Interviewer: The target is a UVR domain-containing protein from Bacteroidota, possibly just one domain of it.

Its sequence: MQELKGFYDIQKMLLEPRHLFHCAEMMGSSINDQGEKLIDEKARKQYQQKILELQNDIYEAENTSDFVTAEKLQAEYDQLVEHLSRSLGLKGKTRETGGTIEKARSAITWRIRNAIARIEQHHPLLGAHLSNAIKTGILCSYQPDREVNWVTS

The starting 89-residue minibinder: SIFERRERFANGIVRQAREAGVAPEIVARLENLLAQLRATHEGERALDEAFERGELTEEEVLEKHYELEKESAAIFSEFRSQVRELLAQ

Predicted starting complex, target first:
Amino acid sequence: MQELKGFYDIQKMLLEPRHLFHCAEMMGSSINDQGEKLIDEKARKQYQQKILELQNDIYEAENTSDFVTAEKLQAEYDQLVEHLSRSLGLKGKTRETGGTIEKARSAITWRIRNAIARIEQHHPLLGAHLSNAIKTGILCSYQPDREVNWVTS
Amino acid sequence: SIFERRERFANGIVRQAREAGVAPEIVARLENLLAQLRATHEGERALDEAFERGELTEEEVLEKHYELEKESAAIFSEFRSQVRELLAQ
Repeated sequence: MQELKGFYDIQKMLLEPRHLFHCAEMMGSSINDQGEKLIDEKARKQYQQKILELQNDIYEAENTSDFVTAEKLQAEYDQLVEHLSRSLGLKGKTRETGGTIEKARSAITWRIRNAIARIEQHHPLLGAHLSNAIKTGILCSYQPDREVNWVTS
Repeated sequence: SIFERRERFANGIVRQAREAGVAPEIVARLENLLAQLRATHEGERALDEAFERGELTEEEVLEKHYELEKESAAIFSEFRSQVRELLAQ
């Protein structure tokens, strides 16, 4: 009976391949419509590249028990996420910025992954494709390895 | 998932601490935090299952899942703090 909002999130991303949507933007929360116009796509890509680099470096530091480095990198990650939120005009200018953005990230990630799981139940190959190509996080996108011709019949 | 990643990481550290002969009371504290991380991971699976059975709405799952993520993050932060304290000695 439940309508899965994640289907609409996926549809939005499929219509604009490789476009980087902010997680709060996807959830329709405190980001206004003008937020997308404050940061162009090149800037969004730069943020995403750095976010992914930091996440990977934190993972590697933790795996090698270099906790001093991991803590330092975590602080850099937090600052980067805060800077992105401020650039988009989010409530990230309040003391609750991290909490609001993290709540949006958590919600959009679960919602999209739940919808992909439902799709996979009925269409295994499509579900597997989306699981691989849909990236969730602070910035969400559809990143296919190859151009895919979507048949809408 | 982040829950699974944190649990795996913490389990590896506890194993290393035991093998290195770290004081039993320190190992016990780390083991307690690992058990708490496992409980949050089990909680996530229970939420997903309850949703699939129709026992929870999407809104209810999203709220409960976020609370579990916050709990897991707090436990993991304490785990890392205990490890930093150990390494400083």

Where does it sit?

Designer: Its three helices cover two mostly helical patches of the target, one around F67, flanked by acidic E62 and E71, and one around W110, near basic K103 and R105. All structures and binding outcomes here are computed, not measured.

Interviewer: The starting design is our template, the best so far. What do F9->N and Y66->E do?

Designer: F9, in helix 1, rests on target E62 and F67. Y66, in helix 3, meets target E102 and K103 and hydrogen-bonds to the G99 backbone. Predicted affinity is lower, and no reliable pose emerges. Losing either aromatic ring could be responsible.

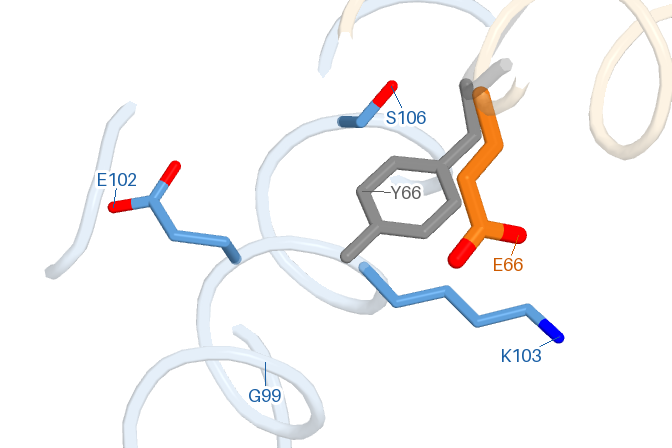
Y66->E overlaid on the earlier pose near target G99, E102 and K103, with the old side chain gray, the new orange and target residues blue. Each close-up shows one of several predicted models, with close polar atoms joined by dashes; only those that persist from model to model count as bonds in the text.

Interviewer: And V61->T with E63->W?

Designer: In helix 3, V61 touches target W110 and E63 forms a salt bridge with target K103. Predicted affinity is about the same. Both new residues keep those partners, with tryptophan packing perhaps offsetting the lost charge pair.

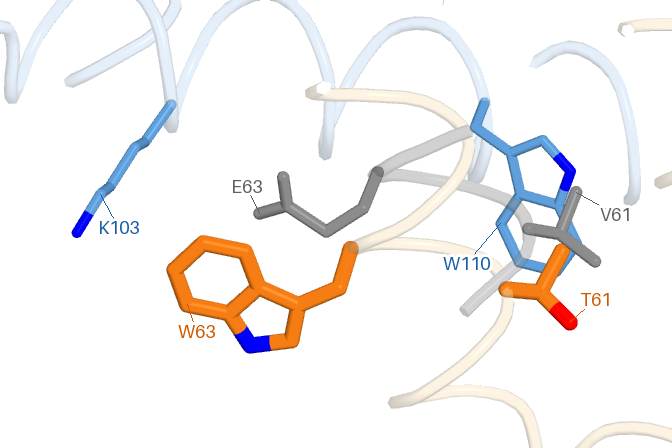
V61->T and E63->W beside target W110 and K103.

Interviewer: What about E58->L?

Designer: This helix 3 glutamate lies against target K5 and R111, with a backbone hydrogen bond to Q2. No real change is expected. Leucine settles against target Q2 and W110, apparently an even trade.

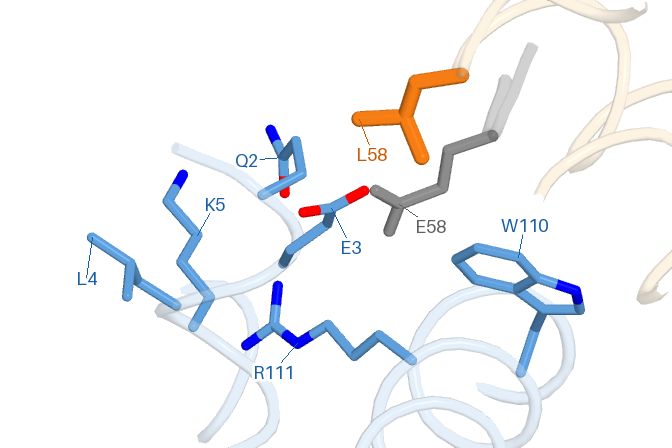
E58->L among target Q2, K5, W110 and R111.

Interviewer: V27->I?

Designer: V27, in helix 2, has no lasting target contact. Predicted affinity holds level. Isoleucine makes none either, and the template remains the starting design.

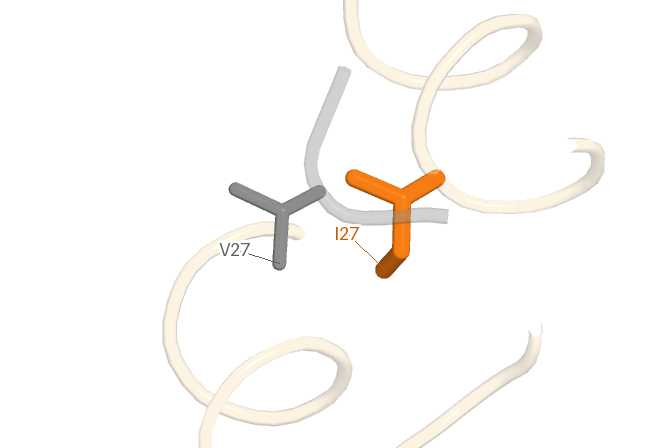
V27->I, with no target residue close enough to draw.

Interviewer: Suppose V27->I comes with F9->L.

Designer: That also removes the ring lying on target E62 and F67. The pair is expected to help, and both enter the template. L9 touches target E62 and S65, while binder D48 gains a salt bridge to target R113. Since V27->I alone is neutral, leucine probably matters more, though its contacts don't show why.

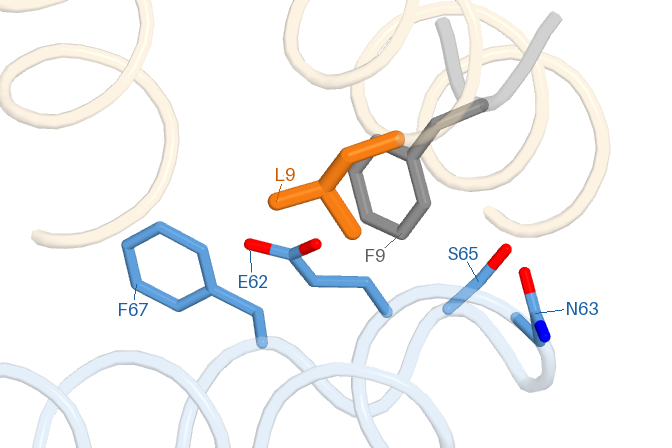
F9->L near target E62, S65 and F67.

Interviewer: How do L62->M and K70->Q fare?

Designer: In helix 3, L62 sits on target A107 and W110, while K70 has no regular partner. Predicted affinity is higher, so the template takes both. Long, flexible methionine keeps those contacts and reaches target R111, and Q70 meets target T97. Either could supply the gain.

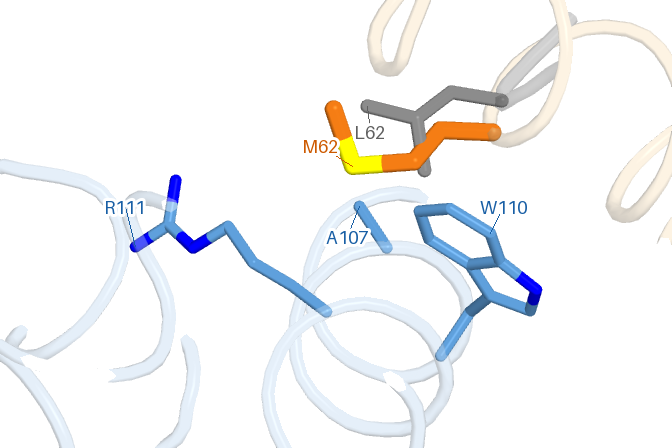
L62->M against target A107, W110 and R111.

Interviewer: What happens with the binder's R5->K?

Designer: R5, in helix 1, forms a salt bridge with target E62. The replacement is expected to hurt. The bridge survives, but binder L9 and Q16 lose target S65, and binder R84 loses target F67. Arginine's longer reach and broader charged group may position the helix better.

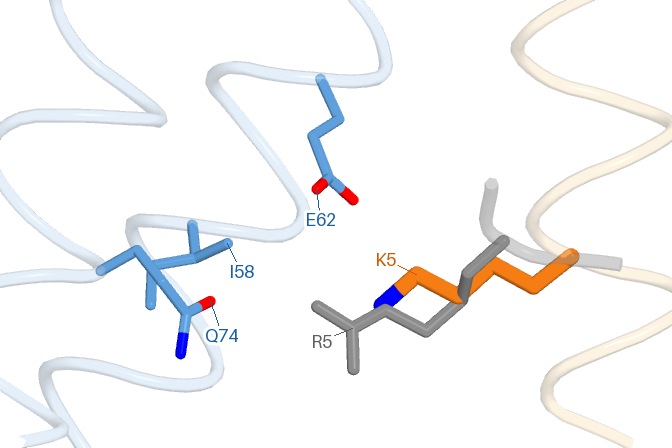
R5->K near target I58, E62 and Q74.

Interviewer: And R5->K together with G12->L?

Designer: G12, also in helix 1, only grazes target S65. Predicted affinity is again below the template's. Neither new residue holds a target contact, and the same S65 and F67 contacts vanish. R5->K alone could account for the decline.

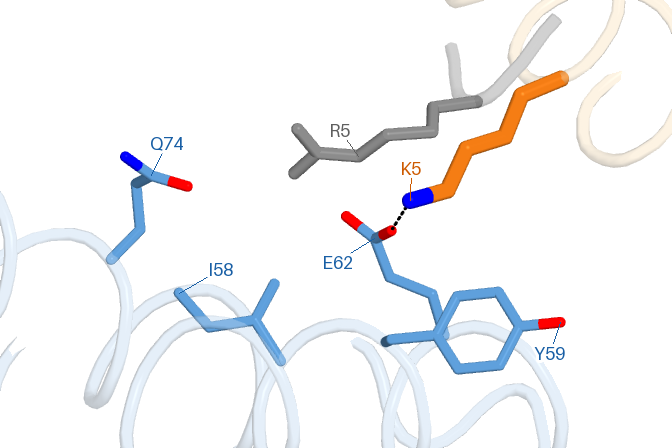
R5->K near target Y59 and E62.

Interviewer: What of D48->M and F51->Q?

Designer: In helix 2, D48 hydrogen-bonds to target W110, and F51 lies against target L4, W110 and N114. Predicted affinity is far lower, with no dependable pose. Tryptophan offers both a hydrogen-bond donor and a broad nonpolar face, and this pair plausibly weakens the match to both.

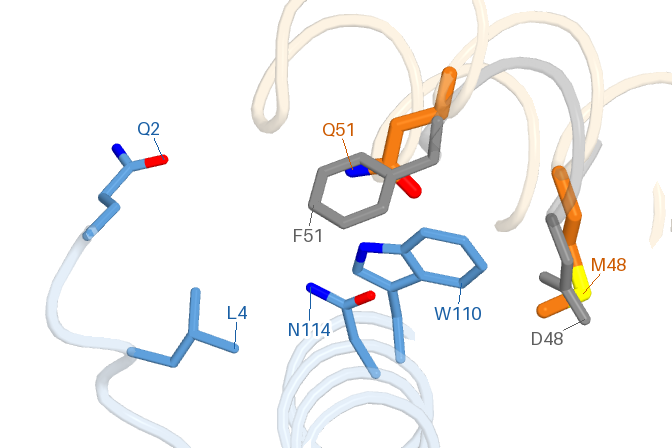
F51->Q and D48->M near target L4, W110 and N114.

Interviewer: E63->D with V83->L?

Designer: These helix 3 residues engage target K103 and F67, respectively. The pair is expected to hurt badly. Both partners are retained, yet the same S65 and F67 contacts slip elsewhere. A shorter acid or a bulkier hydrophobe might shift the fit, but the contacts don't settle which.

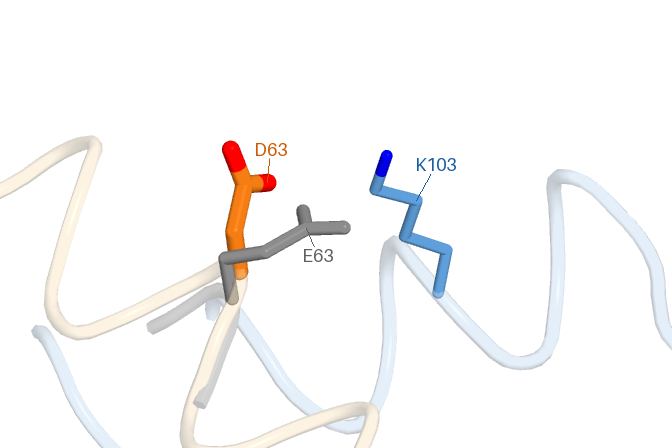
E63->D beside target K103.

Interviewer: How about D48->K and R80->H?

Designer: D48 bonds to target W110, while R80, in helix 3, leans on target F67 and forms a salt bridge with E71. Predicted affinity is much lower. K48 merely brushes target N114 and A117, and H80 keeps only F67. Either lost polar link could matter.

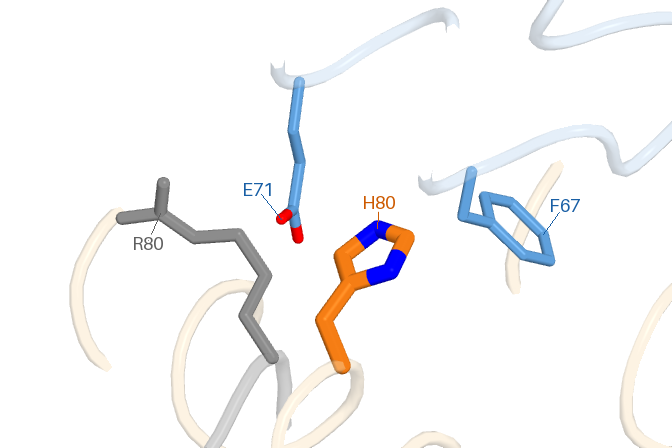
R80->H near target F67 and E71.

Interviewer: What if E63->D accompanies E59->L?

Designer: In this template, helix 3's E59 pairs with target K5, as E63 does with target K103. These replacements are expected to hurt greatly. L59 finds no steady partner and D63 hardly reaches K103, so both salt bridges go. Aspartate at 63 is suspect, though never isolated.

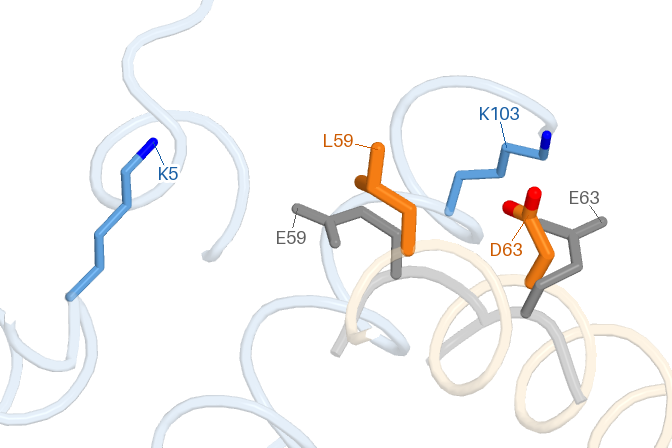
E63->D and E59->L near target K103 and K5.

Interviewer: And R80->M alone?

Designer: It replaces the arginine touching target F67 and E71. Predicted affinity is far lower. Like histidine, methionine keeps F67 but loses E71, and contacts with target S65 disappear too. Packing alone seems insufficient without the positive charge.

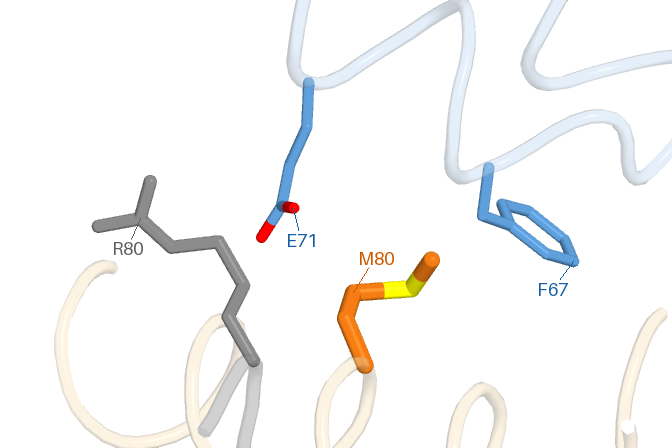
R80->M beside target F67 and E71.

Interviewer: What do L9->V and R15->K do?

Designer: In helix 1, L9 contacts target E62 and S65, and R15 skims S65. The pair is expected to hurt. V9 touches target E62 and F67, K15 has no stable contact, and binder R80 and V83 lose F67. Valine may be too small, though R15->K could contribute.

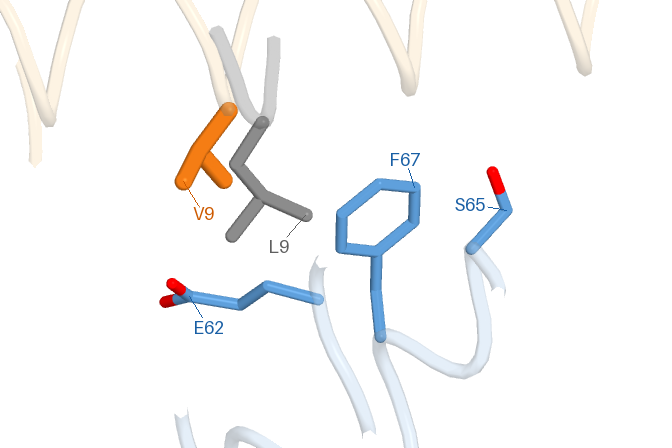
L9->V near target E62, S65 and F67.

Interviewer: And L9->F?

Designer: That restores the original residue where leucine meets target E62 and S65. Predicted affinity is higher, and F9 joins the template. The ring spans target E62, S65, F67 and A70, more than it did originally. Since the opposite replacement was part of an earlier gain, the preference may depend on the rest of the binder, now carrying I27, M62 and Q70.

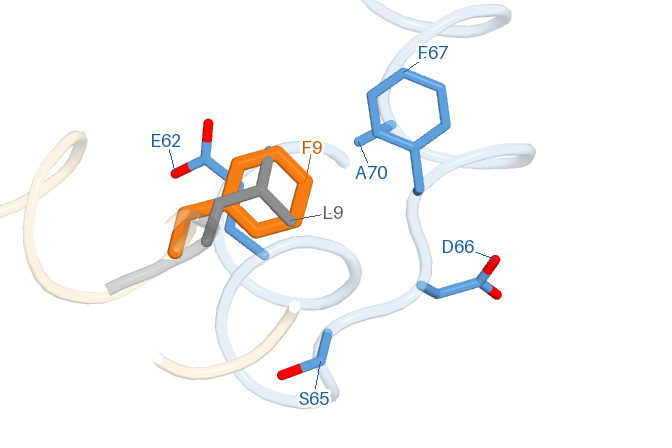
L9->F among target E62, S65, F67 and A70.

Interviewer: What about V14->I and E59->D?

Designer: Neither V14, in helix 1, nor E59 holds a steady target contact in this template. Together they are expected to hurt. I14 stays uninvolved, D59 gains a salt bridge to target K5, and binder Q16 stops resting on target S65. These contacts don't clearly explain the decline.

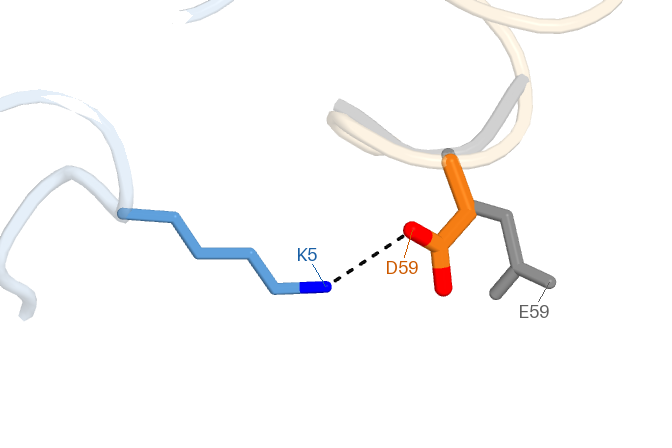
E59->D beside target K5.

Interviewer: And R45->K with M62->E?

Designer: R45, in helix 2, has no consistent partner, while M62 covers target A107, W110 and R111. Predicted affinity is lower, so the template stands. K45 remains unengaged, and the glutamate keeps A107 and W110 but loses R111. A charge probably suits that nonpolar surface poorly, though neither replacement is isolated.

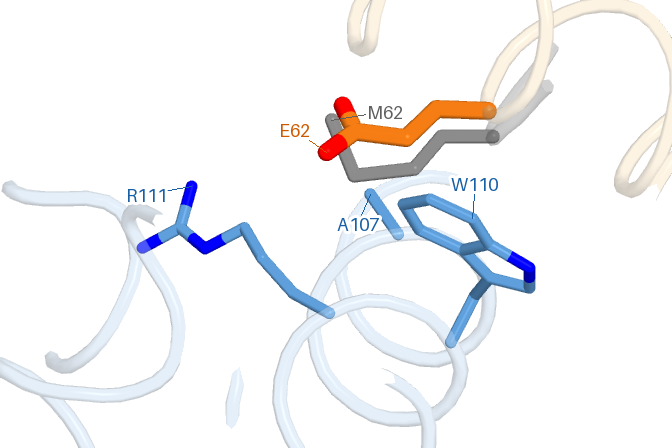
M62->E near target A107, W110 and R111.

Interviewer: Which design comes out best overall?

Designer: The template carrying V27->I, L62->M and K70->Q, with F9 restored. Its modelled interface is confident, and its predicted affinity is far higher than the starting design's.

Its sequence: SIFERRERFANGIVRQAREAGVAPEIIARLENLLAQLRATHEGERALDEAFERGELTEEEVMEKHYELEQESAAIFSEFRSQVRELLAQ

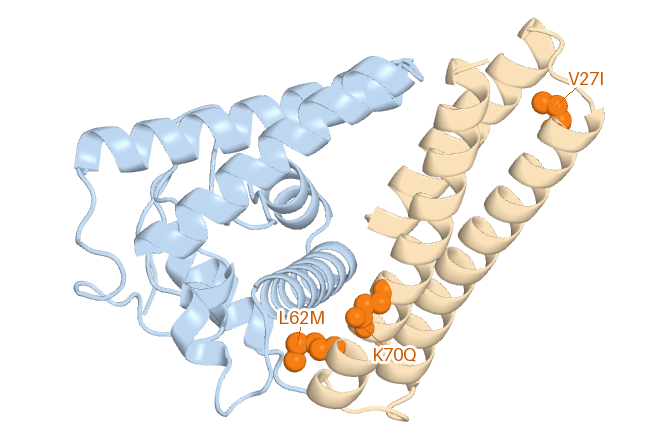
The final complex, with the target pale blue, the binder pale orange and side chains differing from the start as orange spheres.

Interviewer: So what does this target want from a binder?

Designer: The predictions favor two nonpolar patches edged by complementary charges. Target F67 is covered by binder F9, I13, V83 and L87, with phenylalanine preferred over leucine at 9 in the later template. Target W110 is surrounded by binder F51, V61, M62 and H65, plus a hydrogen bond from D48. Binder Y66 lies across target E102, K103 and S106.

At the edges, the predictions favor arginines at binder 5 and 80, facing target E62 and E71, and these have the clearest support from single replacements. Binder E63 and E69 pair with target K103 and R105, although positions 58, 61 and 63 tolerate some change.

Avoid lysine at 5 and losing the charge at 80. On the weaker evidence of paired replacements, also avoid aspartate at 63, removing the acid at 48, valine at 9, and polar substitutes at 9, 51, 62 or 66.